# Side-chain replacements in a minibinder directed at a NUDIX protein

The target was a NUDIX domain-containing protein from a Gammaproteobacteria bacterium, possibly represented by a single domain. Its site comprised strands, their adjoining loops and part of a helix, and was approached by a 77-residue minibinder. All structures and binding effects described here were computed rather than measured, and are best read as plausible estimates.

Target sequence: MSRACKLPVDGVAFCPRCGERTAKHVVDGAERCVCRNPRCGYIDWHNPVPVVAALVRVDGHYILARNRAWPKGVFSLISGYLESGERPEDAVRREVAEELGLRTYGVSQIGNFGFPAKNQVLLAYEVEADGIVRLNHELLEWQALSQAALFGYEFGRLSVTQEIIAAWKRTRDRRT

Starting binder sequence: MKIGGKEFPTFVLKLGDKKFEVASSEEYAEKAKKIIEEFEKLPSSDANEFIQELMKKLLKEIGADDFSVNLLKDDEN

This is the structural model for those sequences.
């Protein structure tokens, strides 16, 4: 029986504290990667990585963008990792500024969404911004959509984006 | 072009060596076309600013209809 840990499913294969190999052990009712050195005792808890996602609105329209890593025709929200010590709302403002070059003047929470396939949790926000779009090196293209066009937009296999947009749509239905 | 699985009339605008695609519902297609043609005659400094100004005009004149605008990129392959 293999006790070895495999990235990214199990956790780290080598202890970041002492460098010894890790192995699977039951800790607090779940299988986790634990350092094999009994004097070290490091446990990889495999906590999900927090990611912020922004549905950006400028001049009454919404922005979707295509990351350089994505196939042609795949557009989604602005997203990025939450940094150490950073509040999620500040991370959203930073990512919008970095990736779109826009100044944020309003942030409203949409919700929090699990993304187990990537071991992430998405913290999603509607963002009101202004300025002229300036894509950074991470984005290849963008499109502007009216609210009605976004309501009917097909995200395909982007399951977490579909969940975020579905939640956002419900806030619009209550307002109309 | 398809928005939400529906086929929409699309208009391609040419500004210098850049091309833009605009999609609109059939109900407002003729009004959108006229706005796009008038906007095409105006001077523009860059593609992103053009998209944002065109969207502003379309939203103001047509309201909450189904439309989108994007820059058509030449494939750099």
């Amino acid at each position: 029986m293999s006790r070895a840990c495999k990235l990214p499913v199990d956790g780290v294969a080598f202890c970041p504290r002492c460098g010894e190999r890790t192995a699977k052990h039951v800790v607090d009712g779940a299988e986790r990667c634990v350092c094999r050195n009994p004097r070290c005792g490091y446990i990889d808890w495999h906590n999900p990585v927090p990611v912020v996602a922004a549905l950006v609105r400028v001049d009454g329209h919404y922005i979707l963008a295509r990351n350089r890593a994505w196939p042609k025709g795949v557009f989604s929200l602005i997203s990025g990792y939450l940094e150490s010590g950073e509040r999620p709302e500040d991370a959203v403002r930073r990512e919008v500024a970095e990736e779109l070059g826009l100044r944020t003047y309003g942030v409203s929470q949409i919700g929090n969404f699990g993304f187990p396939a990537k071991n992430q949790v998405l913290l999603a926000y509607e963002v009101e911004a202004d300025g002229i779009v300036r894509l950074n090196h991470e984005l290849l293209e963008w499109q502007a959509l009216s609210q009605a066009a976004l309501f009917g937009y097909e995200f395909g296999r982007l399951s977490v984006t579909q969940e975020i947009i579905a939640a956002w749509k419900r806030t619009r239905d209550r307002r109309t | 072009m398809k928005i939400g699985g529906k086929e929409f009339p699309t208009f391609v605008l040419k500004l210098g060596d850049k091309k833009f695609e605009v999609a609109s519902s059939e109900e407002y297609a003729e009004k959108a076309k006229k706005i796009i043609e008038e906007f095409e005659k105006l001077p523009s400094s860059d593609a992103n600013e053009f998209i944002q100004e065109l969207m502003k005009k379309l939203l103001k004149e047509i309201g909450a209809d189904d439309f989108s605008v994007n820059l058509l990129k030449d494939d750099e392959n």

The binder faced the site mainly with its second helix and fifth strand. Each mutant carried several binder replacements and was compared with the parent sequence, the best design up to that point.

## 1. M55L/D65T

Binder Met55, on the helix, lay against target His61, Ala144 and Leu145, while a backbone hydrogen bond joined loop residue Asp65 to target Ser146. Predicted engagement of the target by M55L/D65T waned sharply. No reliable pose emerged. Branched leucine may have fitted less well than flexible methionine, although the loop replacement could also have been responsible.

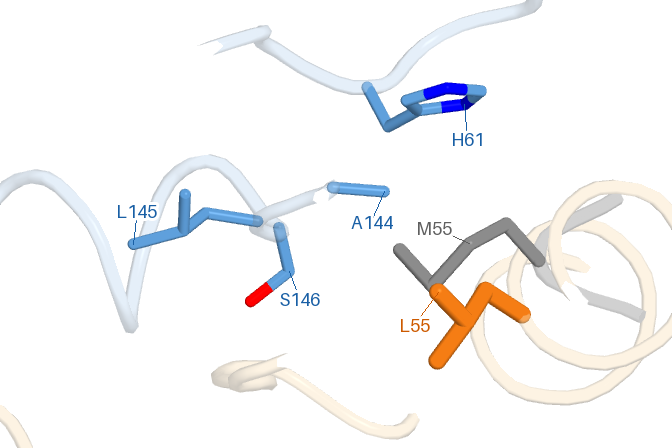
M55L is overlaid on the parent pose near target His61, Ala144 and Leu145, with the old side chain gray, the new one orange and target residues blue. Each close-up shows one of several predicted models, with close polar atoms joined by dashes; the text follows the consensus of the predictions, so the two can differ.

## 2. D46Y/D75M

Binder loop residue Asp46 formed a salt bridge with target Arg134, whereas Asp75 had no lasting contact. By the model's reckoning, D46Y/D75M was a much weaker binder than the parent sequence. Its placement was uncertain, but neutral tyrosine could not have preserved the charge pair, which may explain the loss.

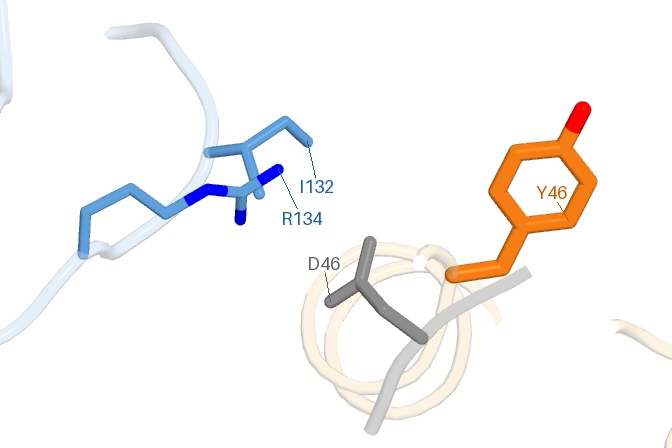
D46Y is shown with target Ile132 and Arg134.

## 3. I3Q/F67Q/N70Q

Binder Ile3, on the first strand, touched target Ala149. On the fifth strand, Phe67 packed against and made backbone bonds to target Ser146, and Asn70 met target Gln143. The predicted consequence of I3Q/F67Q/N70Q was severe impairment of binding. The complex could not be modelled reliably. Making two hydrophobic residues polar plausibly undermined packing at the interface or within the binder.

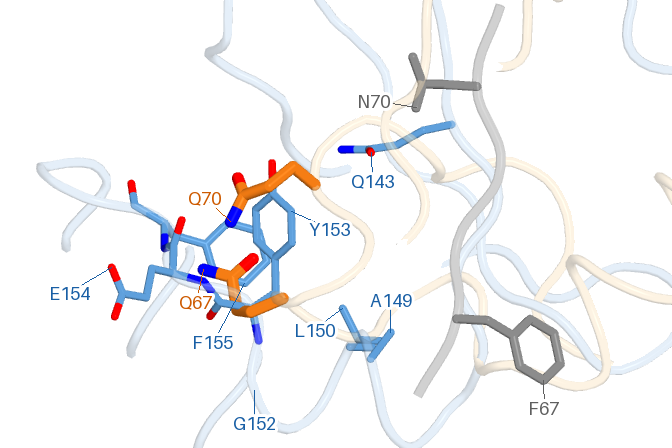
F67Q/N70Q is overlaid on the parent pose near target Gln143, Ala149 and Tyr153.

## 4. N48F/Q52R

Binder Asn48 and Gln52, a helical turn apart, both hydrogen-bonded to the backbone of target Val133 and touched target Trp142; Gln52 also bonded to target Gly131. N48F/Q52R was computed to be highly unfavorable for binding. No dependable arrangement was found. Phenylalanine lacks hydrogen-bonding groups, and arginine may have been too long for a space occupied by an amide.

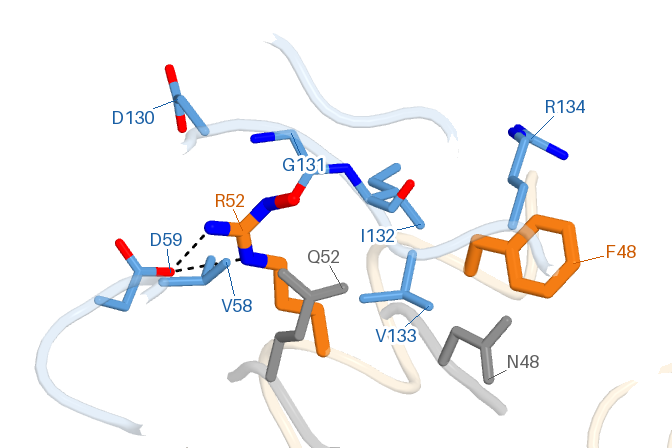
N48F/Q52R is shown with target Gly131, Ile132, Val133 and Arg134.

## 5. Q52L/F67S

Besides making hydrogen bonds, binder Gln52 packed against target His61, Ile132 and Trp142, while Phe67 adjoined target Ser146. Predicted binding worsened greatly with Q52L/F67S. The mutant had no well-defined pose. Leucine offers the target backbone no polar partner, and serine removes an aromatic ring, so either could have contributed.

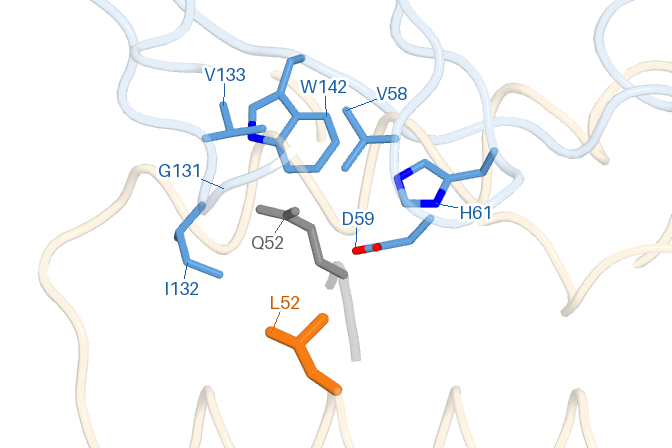
Q52L is overlaid on the parent pose near target His61, Ile132, Val133 and Trp142.

## 6. G5Y/Q52Y/L71H

Binder Gly5, in a loop, made no steady contact, Gln52 bonded to the target backbone, and strand residue Leu71 only grazed target Glu141. In G5Y/Q52Y/L71H, the modelled interaction was greatly weakened. With the pose unresolved, crowding by Tyr52 was one possible cause and strain in the binder loop, deprived of a glycine, another.

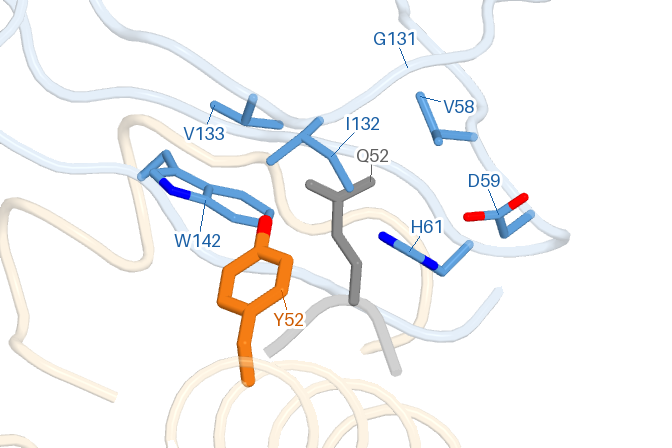
Q52Y is overlaid on the parent pose near target Gly131, Ile132, Val133 and Trp142.

## 7. K56Y/V69N/N70W

Binder Lys56, on the helix, touched target Asp59. On the strand, Val69 paired its backbone with target Ala144, and Asn70 contacted target Gln143. Computed engagement by K56Y/V69N/N70W fell steeply. No trustworthy pose resulted. Asparagine favors strands less than valine does and may have loosened the pairing, while tyrosine removed a positive charge beside an acidic residue.

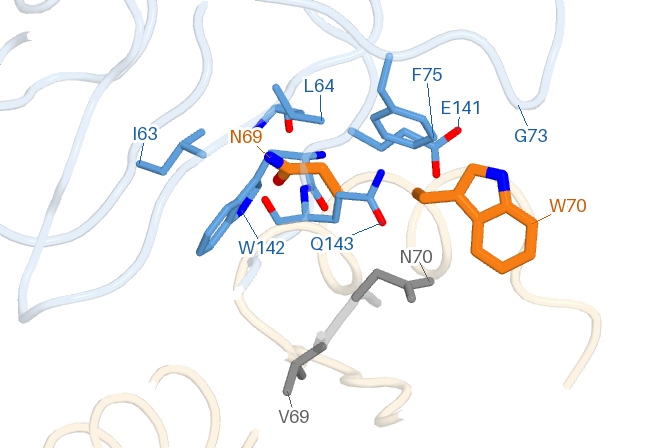
V69N/N70W is overlaid on the parent pose near target Phe75, Trp142 and Gln143.

## 8. E49P/M55L/S68L

On the binder helix, Glu49 touched target Ile132 and Met55 reached target His61, Ala144 and Leu145; strand residue Ser68 also met that leucine. The model judged E49P/M55L/S68L a far weaker binder than the parent sequence. Its position remained undetermined. Proline may have distorted the helix, and M55L had already appeared in a poor mutant, so little could be concluded about Leu68.

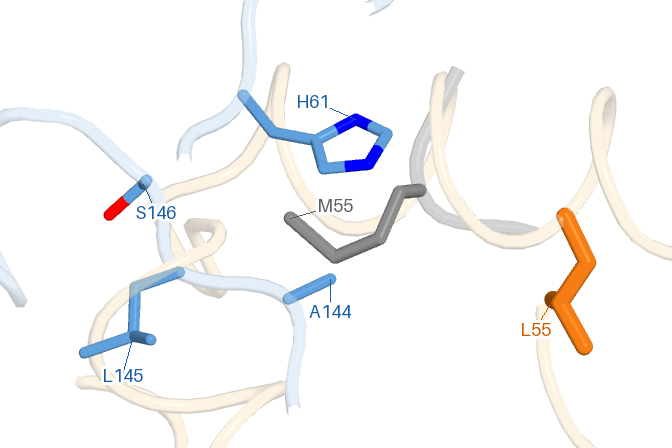
M55L is overlaid on the parent pose near target His61, Ala144, Leu145 and Ser146.

## 9. I51V/M55K/V69Q

Binder Ile51 rested on target Trp142, Met55 lay beside target Leu145, and Val69 paired with target Ala144. I51V/M55K/V69Q brought a large predicted impairment. No credible complex was obtained. Shortening one hydrophobic side chain and making two others charged or polar probably eroded the nonpolar face shared by helix and strand.

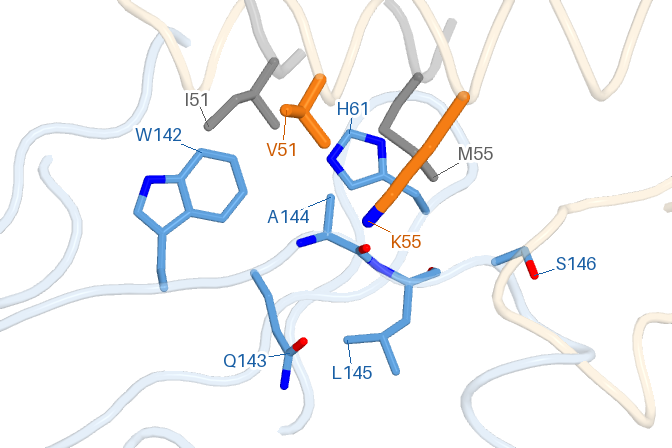
I51V/M55K is overlaid on the parent pose near target His61, Trp142 and Leu145.

## 10. D46L/N70D

Binder Asp46 was paired with target Arg134, and Asn70 lay against target Gln143. For binding, D46L/N70D was predicted to be unfavorable. The pose was again uncertain. Leucine, like tyrosine, could not sustain the salt bridge, and the new carboxylate at binder position 70 may have added to the cost.

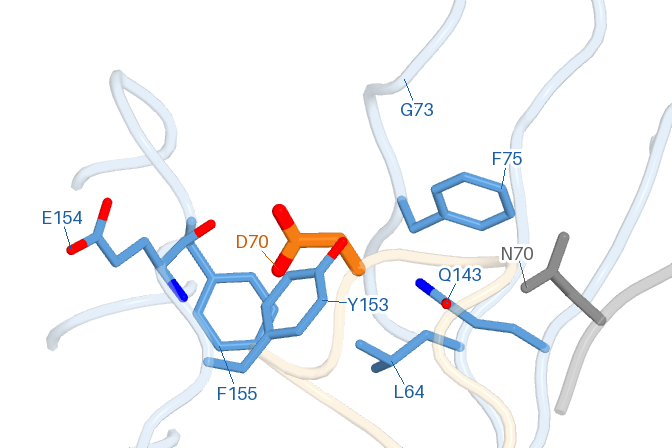
N70D is overlaid on the parent pose near target Phe75, Gln143 and Glu154.

## 11. I51K/D65E

Binder Ile51 packed against target Trp142, and Asp65 shared a backbone hydrogen bond with target Ser146. The computed verdict on I51K/D65E was worsened binding. No secure placement was found. Since glutamate retained the loop's charge, a lysine on the hydrophobic face of the helix seemed the likelier cause.

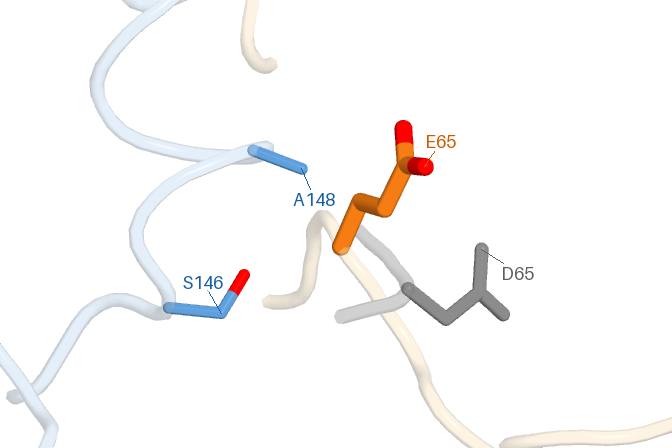
D65E is overlaid on the parent pose near target Ser146 and Ala148.

## 12. I51L/M55I/L71Y

Binder Ile51 and Met55 covered a patch including target Trp142, His61 and Leu145, while Leu71 lightly brushed target Glu141. In I51L/M55I/L71Y, the predicted interaction was much weakened. The model settled on no reliable pose. All three positions stayed largely hydrophobic, suggesting that side-chain shape mattered as well as polarity.

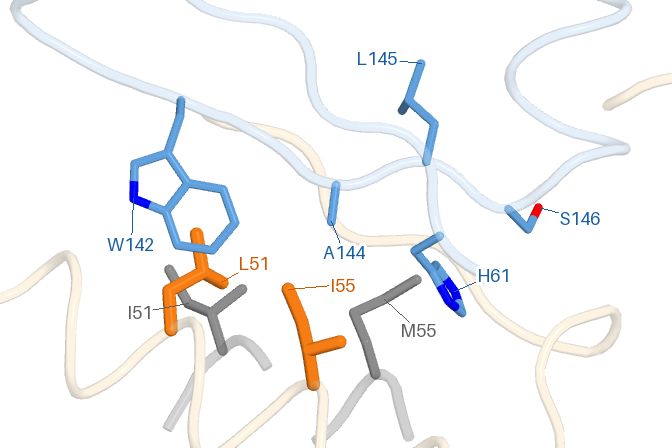
I51L/M55I is shown with target His61, Trp142, Ala144 and Leu145.

## 13. S68V/N70K

On the binder strand, Ser68 touched target Leu145 and Asn70 touched target Gln143. Predicted engagement by S68V/N70K intensified greatly, and this mutant became the parent sequence.

Val68 packed against both target residues, Lys70 kept the contact with Gln143, and binder Ile3 additionally reached target Gly152. Valine favors strands and plausibly suited target Leu145 better than a hydroxyl did. Lysine offered a slender aliphatic stem and a positive charge, unlike the glutamine, tryptophan and aspartate tried there, but the two contributions could not be separated.

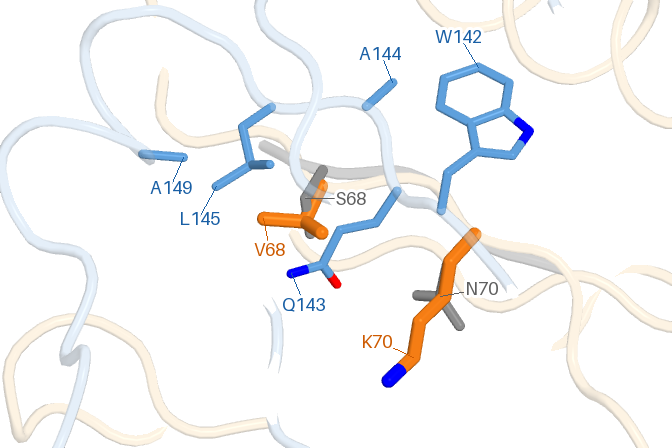
S68V/N70K is shown with target Gln143, Ala144 and Leu145.

## 14. S24V/N48Y

Binder Ser24, on the fourth strand, had no persistent contact, whereas Asn48 hydrogen-bonded to target Val133 and Trp142. By the model's estimate, S24V/N48Y bound far more weakly than the new parent sequence.

Val24 remained uninvolved, and Tyr48 lay against target Ile132 and Arg134 without either hydrogen bond. Despite some gains elsewhere, binder Gln52 stopped packing against target Trp142, and Met55 lost target Leu145. The ring had apparently disturbed the seating of the helix.

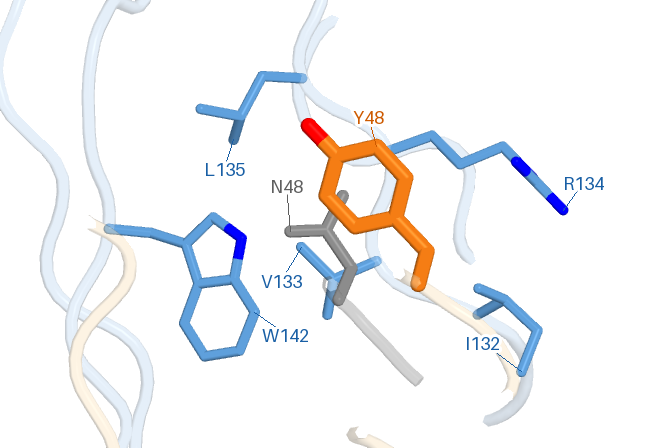
N48Y is shown with target Ile132, Val133, Arg134 and Trp142.

## 15. N48Y/Q52N/D74K

Binder Asn48 and Gln52 both bonded to the backbone of target Val133, while Asp74, in the terminal loop, made no stable contact. The expected effect of N48Y/Q52N/D74K was impaired binding.

The pose shifted: Tyr48 met target Arg134 and Trp142, Asn52 kept the bond to target Val133 but not Gly131, and Lys74 stayed free. Binder Ile3 and Gly4 lost their hold on target Ala149 and Gly152, which may have outweighed the new packing.

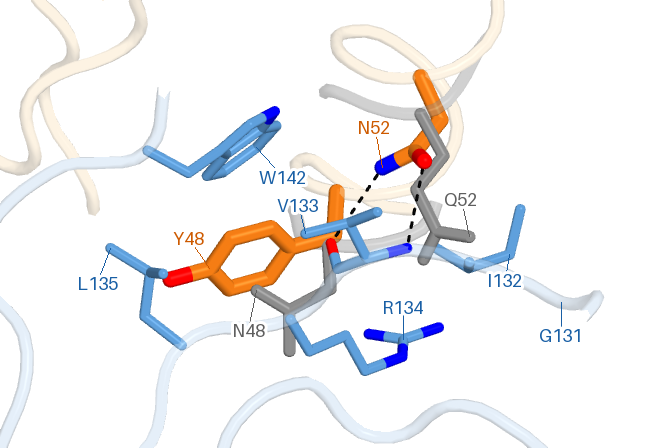
N48Y/Q52N is shown near target Val133, Arg134 and Trp142, with the parent binder overlaid on the new pose.

## 16. Q52N/L59R/D66Q

Binder Gln52 bonded to target Gly131 and Val133, and Leu59, further along the helix, touched target His61. Loop residue Asp66 contacted target Ala148 and the backbone of Ala149. Q52N/L59R/D66Q was predicted to be highly favorable and became the parent sequence, retaining S68V/N70K.

In a shifted pose, Arg59 formed a salt bridge with target Asp59 and a hydrogen bond with target His61. Asn52 touched only target Ile132, and Gln66 disengaged. Binder Glu49 gained a salt bridge to target Arg134, and Met55 reached target Trp142. The new charge pairs probably more than offset the lost hydrogen bonds, including that from binder Asn48 to target Val133, although no replacement was tested alone.

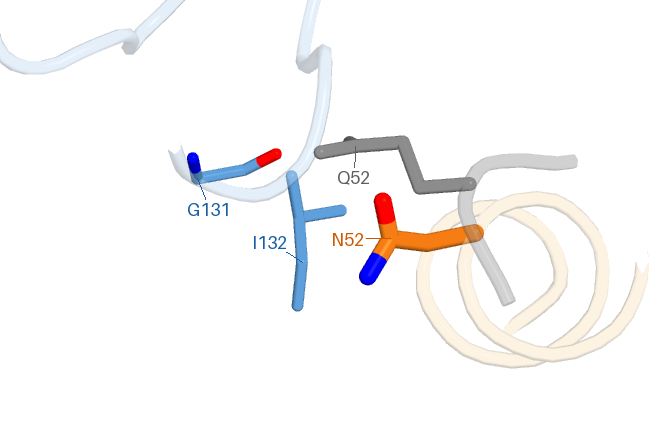
Q52N is shown near target Gly131 and Ile132, with the parent binder overlaid on the new pose.

## 17. K19T/N48Y/D74K

Binder Asn48 now rested against target Arg134; neither Lys19, on the fourth strand, nor Asp74 held a steady contact. Modelled binding worsened greatly with K19T/N48Y/D74K.

Thr19 and Lys74 made no lasting contacts, while Tyr48 spread over target Arg134, Leu135 and Trp142. The binder moved, Ile3 left target Ala149, and Arg59 lost its packing with target Asp59 and its hydrogen bond to target His61. Accommodating the ring seemingly cost more elsewhere than it gained locally.

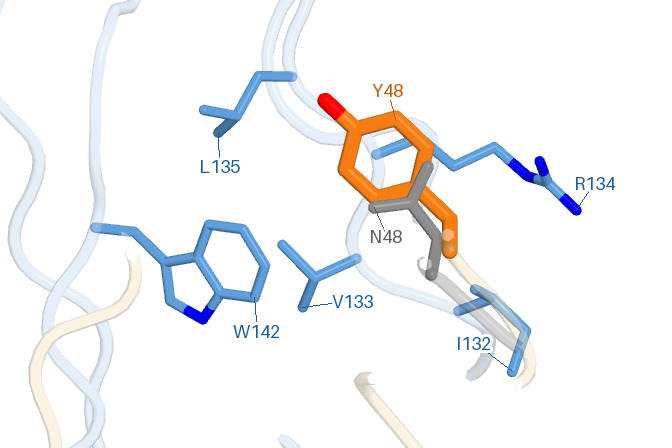
N48Y is shown with target Arg134, Leu135 and Trp142.

## 18. N48Y/F67Y/D74K

Binder Asn48 touched target Arg134, Phe67 packed against and made a backbone bond to target His61, and Asp74 was unengaged. In N48Y/F67Y/D74K, the computed interaction was greatly weakened.

Tyr48 again covered target Arg134, Leu135 and Trp142, Tyr67 exchanged target His61 for backbone pairing with target Ala144, and Lys74 remained free. As the pose shifted, binder Ile3, Met55 and Arg59 each lost packing. Tyr48, shared by all four poorer mutants since S68V/N70K, was the most plausible common cause.

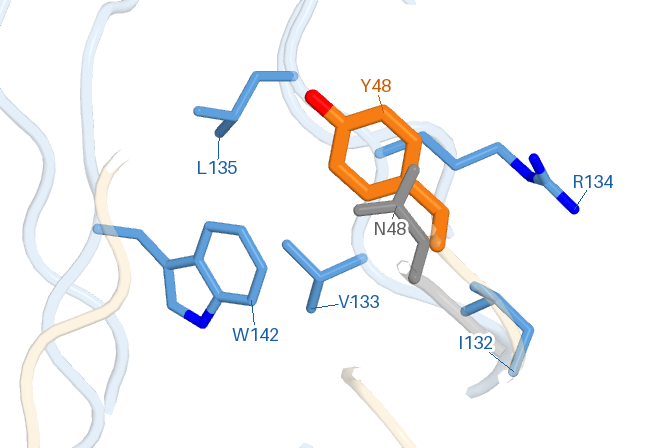
N48Y is shown with target Ile132, Arg134, Leu135 and Trp142.

## The final design and the preferences of the site

The best design was mutant 16, carrying Q52N/L59R/D66Q/S68V/N70K. Its interface was modelled with confidence, and its predicted binding far exceeded that of the starting binder.

Final binder sequence: MKIGGKEFPTFVLKLGDKKFEVASSEEYAEKAKKIIEEFEKLPSSDANEFINELMKKLRKEIGADQFVVKLLKDDEN

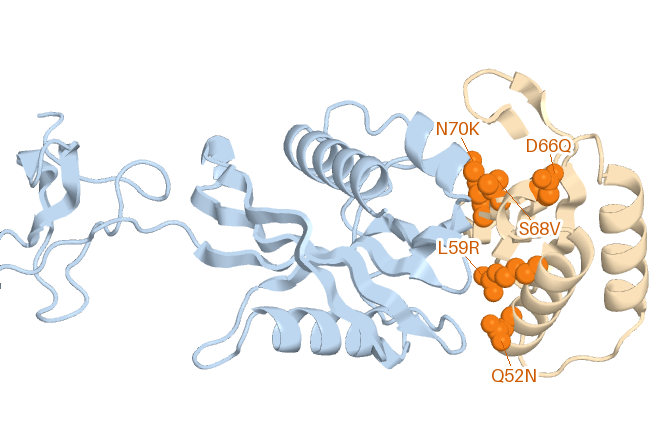
The final complex is shown with the target pale blue, the binder pale orange and side chains that differ from the start as orange spheres.

The predictions favored a binder strand running along target residues 141 to 145, with the backbones of binder Val69 and Leu71 bonded to target Ala144 and Trp142. On this strand they favored valine at 68 against target Leu145, lysine at 70 against target Gln143, and phenylalanine at 67 beside target His61. Target Trp142 formed the hydrophobic center, covered by binder Ile51, Met55, Val69 and Leu71.

Around that center, the predictions favored complementary charges: binder Asp46 and Glu49 for target Arg134, binder Arg59 for target Asp59, and binder Asp75 for target Lys72. Compact amides suited binder positions 48 and 52.

They disfavored aromatic rings at binder position 48, neutral replacements of Asp46, leucine, arginine or tyrosine at 52, and even conservative replacements of Ile51 or Met55. Because every mutant combined replacements, these preferences remain inferences, of which avoiding a ring at position 48 was the best supported.